Substitutions in a minibinder against FlaF

Target, the flagellar biosynthesis regulator FlaF from Methylobacterium: MSYALNAYARTSRSVMTPREAEAAVLTKAAQRLQIVRDDWANQTAELVPALNFNQKLWTILATASTEQDSPLPPEMKQSMVNLATFVFRRSIETMAEPAPEKLTAIININLNLAAGLSGR

Starting binder, 63 residues: MTREEMIEEFRYMLKEEGYSKDDAELIIALLKTLSDDQLLEAFKQARKQFRIYLKQKKKKKKQ

Folding the sequences together gives this model.
Amino acid sequence: MSYALNAYARTSRSVMTPREAEAAVLTKAAQRLQIVRDDWANQTAELVPALNFNQKLWTILATASTEQDSPLPPEMKQSMVNLATFVFRRSIETMAEPAPEKLTAIININLNLAAGLSGR
Amino acid sequence: MTREEMIEEFRYMLKEEGYSKDDAELIIALLKTLSDDQLLEAFKQARKQFRIYLKQKKKKKKQ
Repeated sequence: MSYALNAYARTSRSVMTPREAEAAVLTKAAQRLQIVRDDWANQTAELVPALNFNQKLWTILATASTEQDSPLPPEMKQSMVNLATFVFRRSIETMAEPAPEKLTAIININLNLAAGLSGR
Repeated sequence: MTREEMIEEFRYMLKEEGYSKDDAELIIALLKTLSDDQLLEAFKQARKQFRIYLKQKKKKKKQ
């Protein structure tokens, strides 16, 4: 189904755009959170560091989405701010009352955005 | 402050906040894609957050 898009992305990887860099970091943050969620009993000490890494990432992404040279439509820029707000709120809630299922929404937001930035 | 000076201070702050070298370099790579104005704004916000982090870290050591 989407194998042609994957081949296109591989062909273009020799020139990393800002969106490709954003997608790579979003994916890394999501993978780190996936490990915490899926190995919960052994990963309690990594929960806060993994959430903090993702929060740092989203702060930068929100700042970058307001750049004048961004080609994103205004409603998509607003969606980026809305997503960052949710990620921050859910991250605080999860630090206050840890539960592995609370990570799933954050993980999915990261992976969906990463796919949208790299795959269009 | 130059872009390079801000990047090095970012690297220092990330290390002090406990990020691994690999994670810090991923964040640095993202920061390098920002314009001068956006990098400056991100840097100002990071310094504010870093000062809060240091105060909270000192409180935990005392307790």

The site was mostly helical, with the target's F53, I60 and L61 offering nonpolar surface and its E22, K28, R32, K56 and E67 supplying charges. All structures here were modeled, so every effect on binding is a prediction and not a measurement.

The first mutant combined F10Y in binder helix 1 with A46G in helix 3, where neither original residue steadily touched the target. It was predicted to bind far better and became the current lead. Y10 lay against target K56, and binder Q49 gained hydrogen bonds to target K56 and T59. G46 made no steady contact, though it may have let helix 3 settle differently.

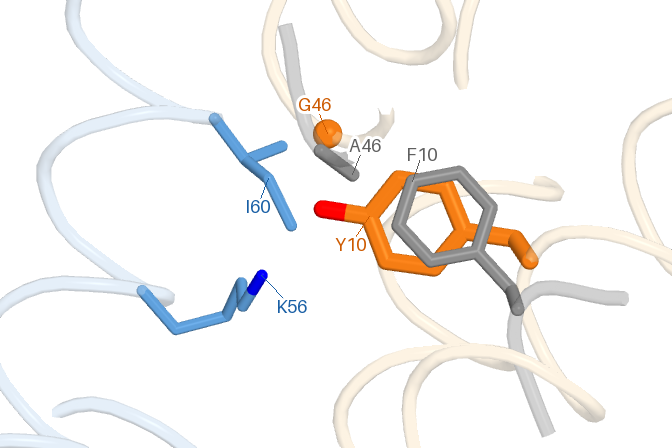
F10Y and A46G near target K56 and I60, with old side chains gray, new ones orange and target residues blue. The close-ups each come from a single predicted structure, whose polar contacts are dashed; the text follows the consensus of the predictions, so the two can differ.

A42Y and Q45S changed helix 3, where A42 grazed target T63 and Q45 grazed target T59 and T63. The mutant ranked far lower. It could not be placed reliably on the target, perhaps because tyrosine needed more room than alanine.

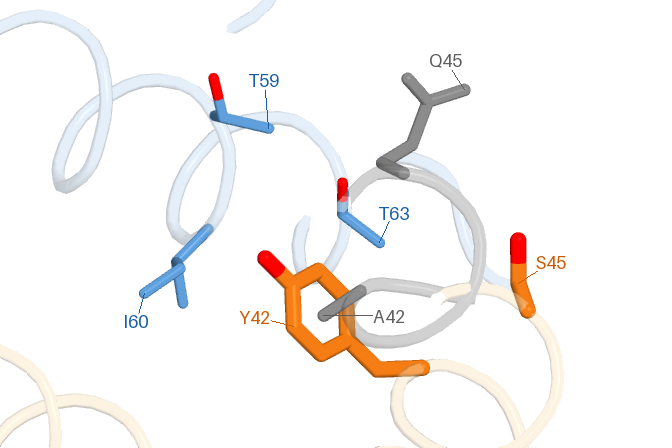
A42Y and Q45S with target T59, I60 and T63.

D23L and L30T altered helix 2. D23 had formed salt bridges with target K28 and R32 and touched F53, while L30 rested on target E22, I60 and L61. Predicted binding was much worse. The docking was uncertain, but lost charge pairing and a shorter residue 30 were both plausible costs.

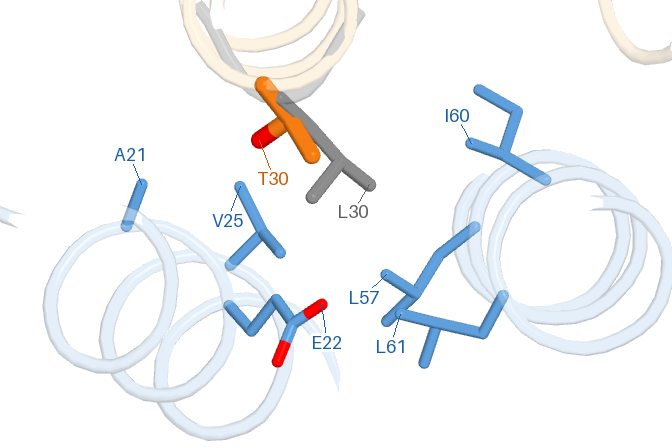
L30T overlaid on the earlier pose, with target E22, V25, I60 and L61.

L14F replaced a helix 1 leucine touching target K56, and L30I changed the leucine against target E22, I60 and L61. A much weaker binder was expected. No dependable pose emerged; both substitutions stayed hydrophobic, so shape may have mattered.

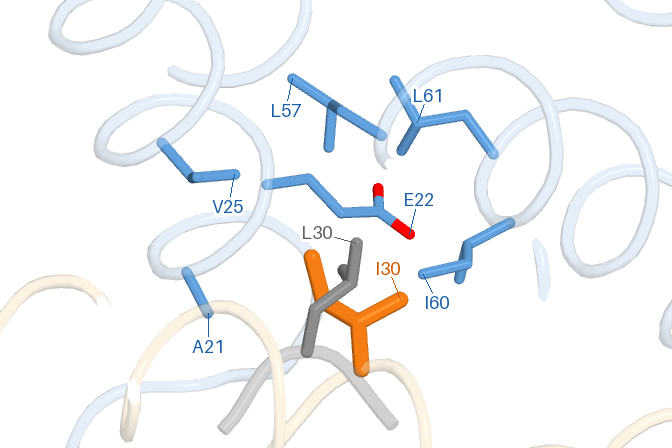
L30I with target E22, V25, I60 and L61.

Y10F removed the hydroxyl from the ring against target K56. Q38L, in helix 3, replaced a glutamine that hydrogen-bonded to the backbone of target A64 and touched E67. This pair ranked far below the current lead. Its placement was unresolved, and the loss of either polar group could have been responsible.

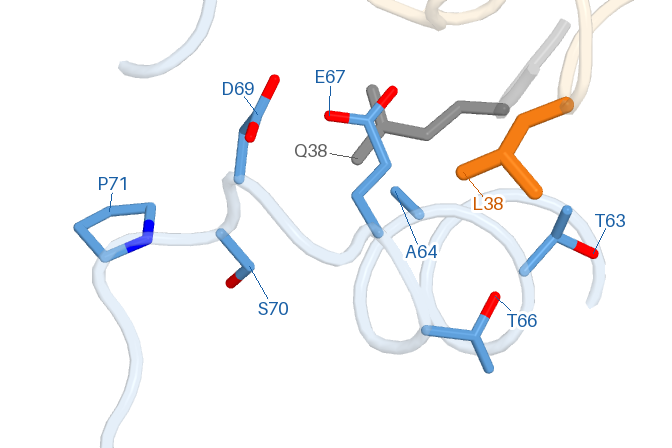
Q38L with target T63, A64 and E67.

D23A removed the partner of target K28 and R32, while L34M changed a loop residue brushing target I60 and A64. The model made this mutant far less likely to bind. M34 pressed more fully against those residues and A23 still touched target F53, but the salt bridges were gone, which probably outweighed the added packing.

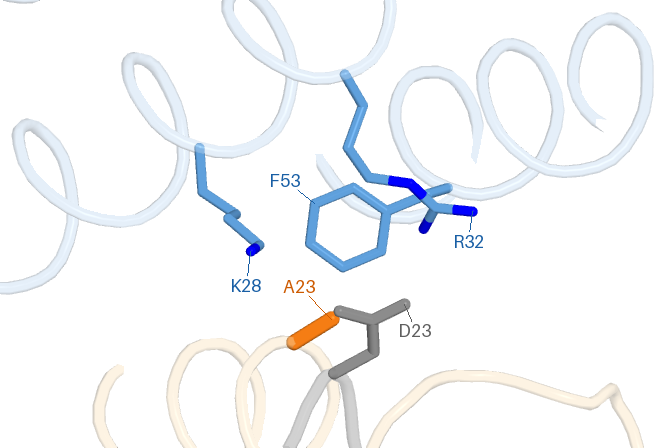
D23A with target K28, R32 and F53.

In helix 2, D22E changed a residue with no steady target contact, and L30Y replaced the leucine on target E22, I60 and L61. The mutant was predicted to bind more tightly, and both substitutions were carried forward. Y30 hydrogen-bonded to target E22 and lay against V25 and I60, while the binder's own E22 still made no steady contact. A ring with a polar tip seemed to suit this partly nonpolar, partly acidic patch.

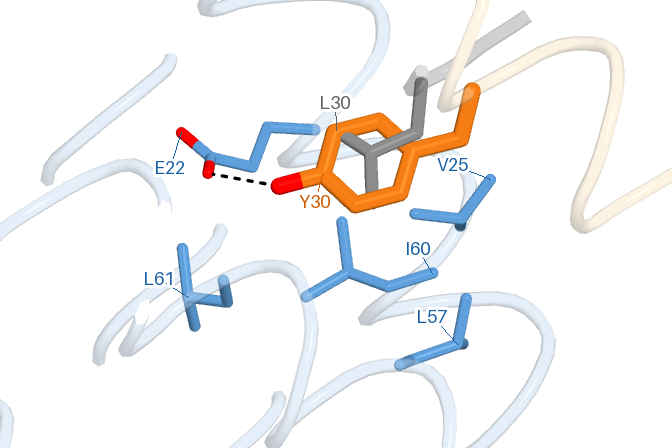
L30Y with target E22, V25, L57, I60 and L61.

L31H replaced a helix 2 leucine on target I60, and A42Y enlarged the alanine skimming target I60 and T63. The mutant ranked far lower, with no trustworthy pose. Added polarity or bulk beside the target's I60 may have been to blame.

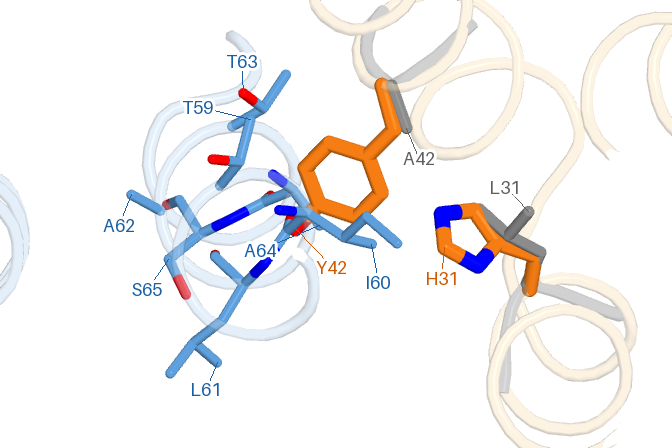
A42Y and L31H overlaid on the earlier pose, with target I60, T63 and A64.

L31E and L34I changed the leucines touching target I60 and A64, respectively. Binding was predicted to be far weaker. The model could not settle on an arrangement, but a carboxylate against nonpolar I60 would probably have been costly.

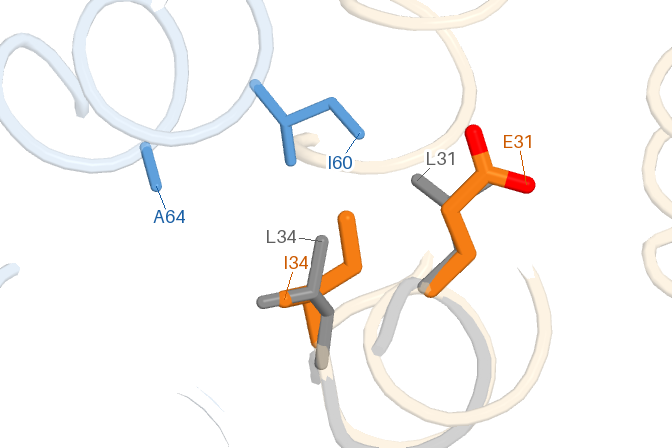
L31E and L34I with target I60 and A64.

D23I replaced the aspartate paired with target R32 and touching F53, and Q45E charged a residue grazing target T59 and T63. The result was a much weaker predicted binder. Its contacts were uncertain, although isoleucine could not have kept the salt bridge.

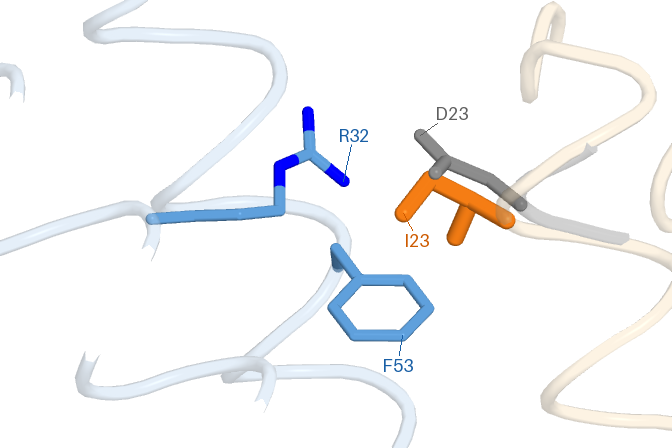
D23I overlaid on the earlier pose, with target R32 and F53.

Y30K exchanged the ring on target E22, V25 and I60 for lysine, and Q49E altered a helix 3 residue hydrogen-bonded to target T59. This mutant was predicted to bind worse. K30 formed a salt bridge with target E22, and E49 formed one with target K56. These exposed pairs perhaps failed to repay the loss of the ring and its contact with V25.

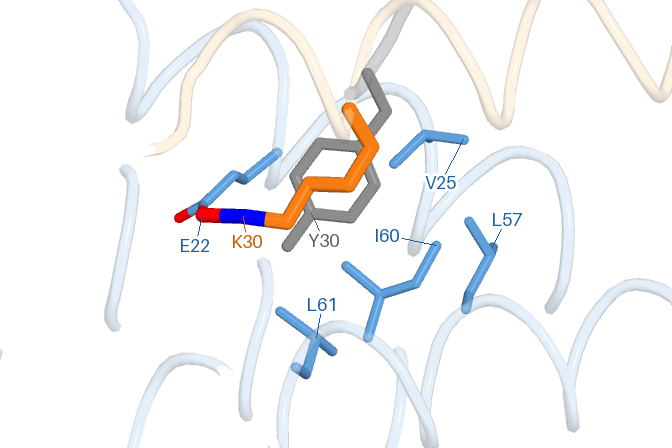
Y30K with target E22, V25, I60 and L61.

D23T changed the partner of target R32, and E41D shortened a helix 3 glutamate touching target E67. The mutant ranked far lower. T23 held R32 only by a hydrogen bond, D41 put its charge near the like charge of E67, and binder Y10 left target K56. Poorer electrostatics at both substituted positions was a plausible cause.

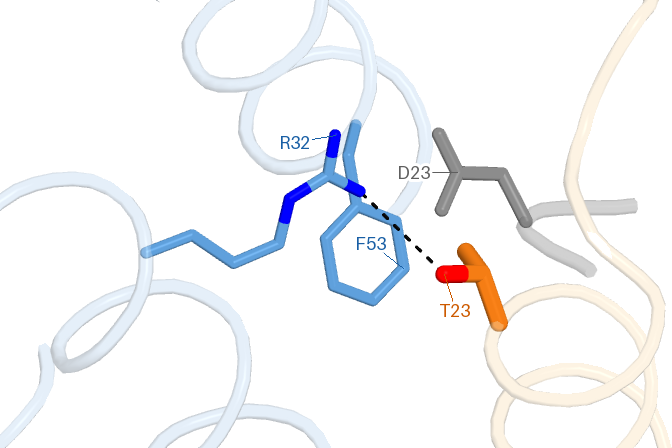
D23T with target R32 and F53.

D23N and E41K revisited those same neighbors of target R32 and E67. A weaker binder was expected. N23 touched target F53 without pairing with R32, and K41 lay on target T63 instead of bridging to E67. Even a close match to aspartate's shape apparently could not replace its charge.

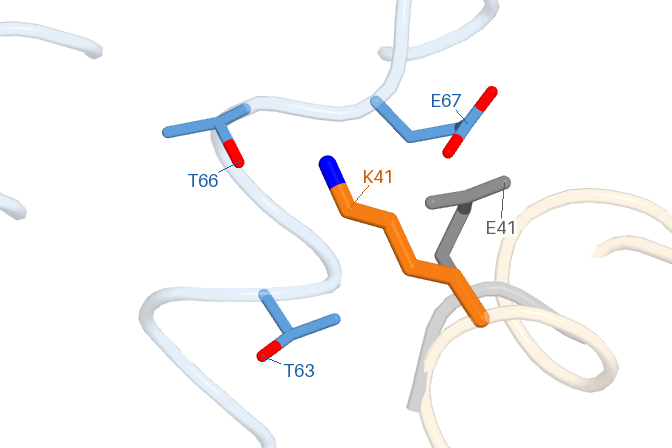
E41K with target T63, T66 and E67.

I27G stripped away a helix 2 side chain lying on target F53 and K56, and E41A trimmed the one touching target E67. By the model, binding became far less likely. No reliable complex was found; glycine may have both left a gap and loosened the helix.

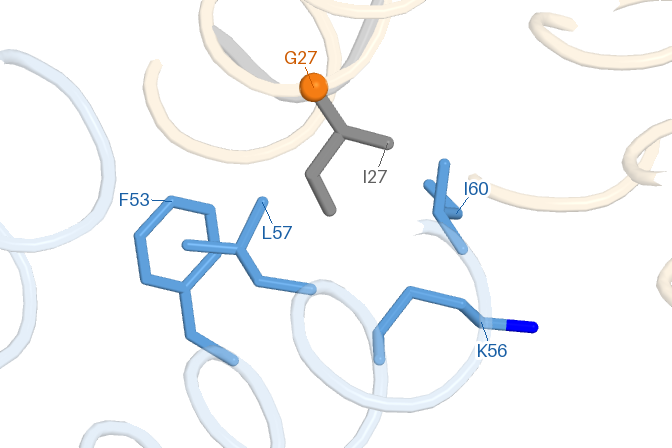
I27G with target F53, K56, L57 and I60.

L31F and A42Q enlarged the leucine on target I60 and the alanine just reaching target I60 and T63. The mutant was predicted to bind much worse. F31 kept its contact and Q42 hydrogen-bonded to the backbone of I60, but binder L14 lost target K56 and binder Y30 lost target V25. The extra bulk may have shifted the binder.

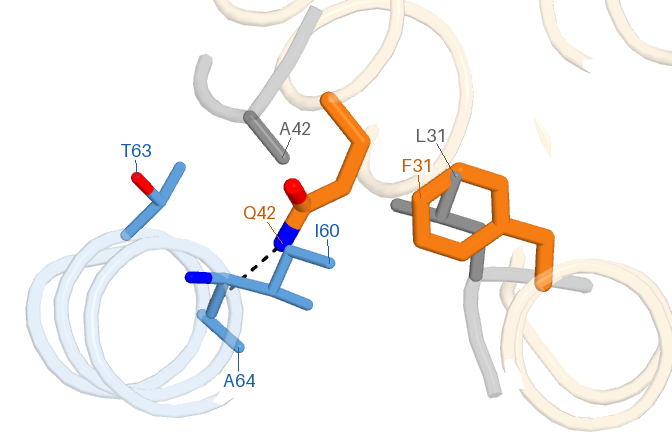
A42Q and L31F with target I60, T63 and A64.

Y19F changed a loop tyrosine that touched target N52 and K56 and hydrogen-bonded to the N52 backbone. L26D replaced a helix 2 leucine against target K28 and F53. The mutant ranked higher and became the current lead. F19 kept the packing without the hydrogen bond, and D26 kept its neighbors while adding a salt bridge to K28. That bridge was a likely benefit, though neither substitution was tested alone.

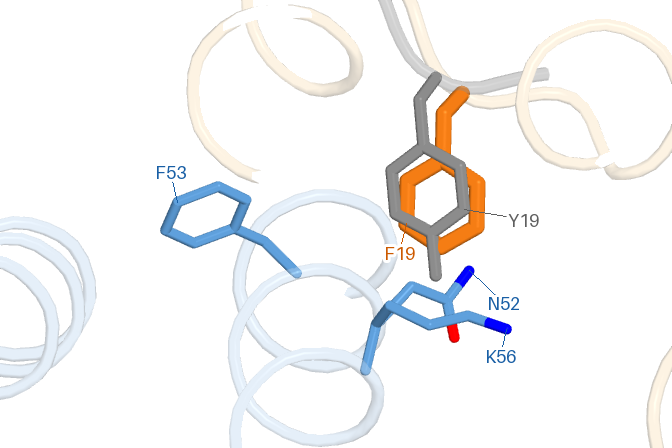
Y19F with target N52, F53 and K56.

Y10L replaced the ring on target K56 and I60, and E41I replaced the glutamate touching target E67. Predicted binding was weaker. I41 touched target T63 and E67, but L10 had no steady contact, suggesting that leucine lacked tyrosine's reach.

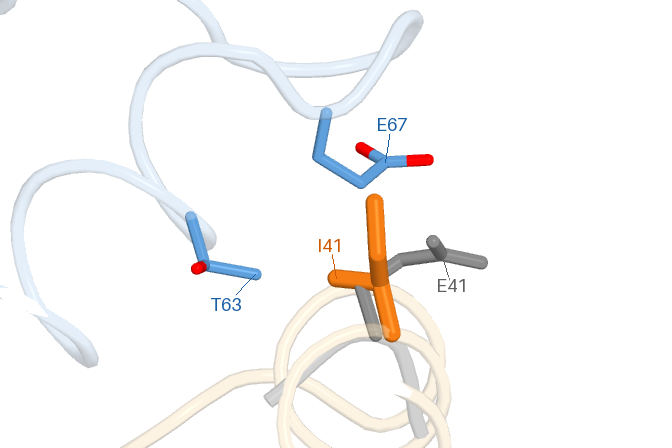
E41I with target T63 and E67.

L14Y enlarged the leucine on target K56, and Y30S shrank the residue spanning target E22, V25 and I60. The mutant ranked far lower and had no convincing pose. Serine retained a hydroxyl but was probably too short to cover the patch.

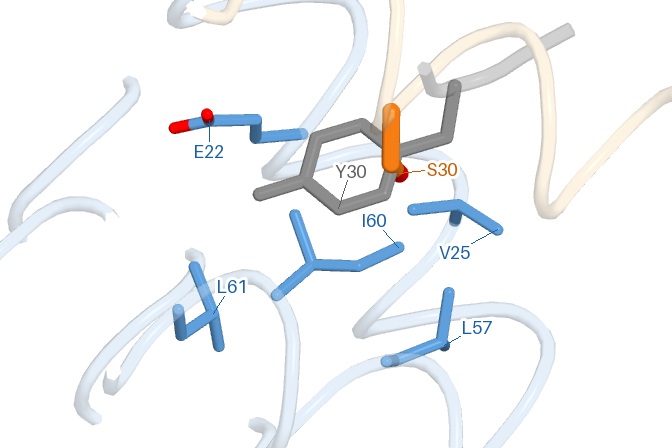
Y30S with target E22, V25, I60 and L61.

I27Y and E41H put rings in place of the isoleucine on target F53 and K56 and the glutamate by target E67. This mutant was expected to be a far weaker binder. Its position was uncertain, with crowding near F53 one possible explanation.

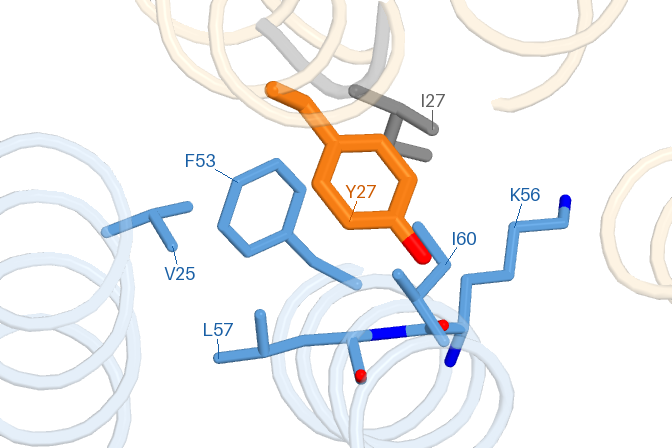
I27Y with target V25, F53, K56 and I60.

The best design overall carried F10Y, Y19F, D22E, L26D, L30Y and A46G. It was predicted to bind far better than the start, with a confidently modeled interface.

Final binder: MTREEMIEEYRYMLKEEGFSKEDAEDIIAYLKTLSDDQLLEAFKQGRKQFRIYLKQKKKKKKQ

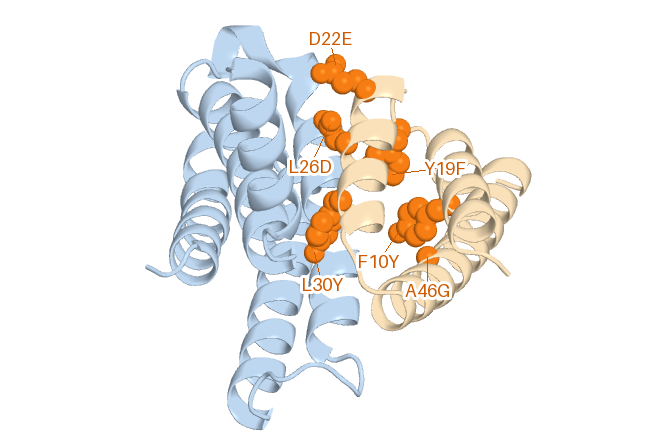
The final complex, with the target pale blue, the binder pale orange and side chains differing from the start as orange spheres.

Since substitutions came in pairs, preferences at single positions remained inferences. The predictions favored acidic binder residues at 23 and 26, facing target R32 and K28, and tyrosine at 30, covering target V25 and I60 while hydrogen-bonding to target E22. Around target K56, they favored binder Y10, L14 and F19, with binder E17 supplying a salt bridge. Medium aliphatic side chains at binder 27, 31 and 34 suited target F53, I60 and A64, and binder Q38 and E41 were best retained beside target A64 and E67. The predictions argued against removing the charge at binder 23, shortening 30, enlarging 42, or moving 27 and 31 away from medium aliphatic residues. New salt bridges or hydrogen bonds did not raise the ranking when established packing was lost along the way.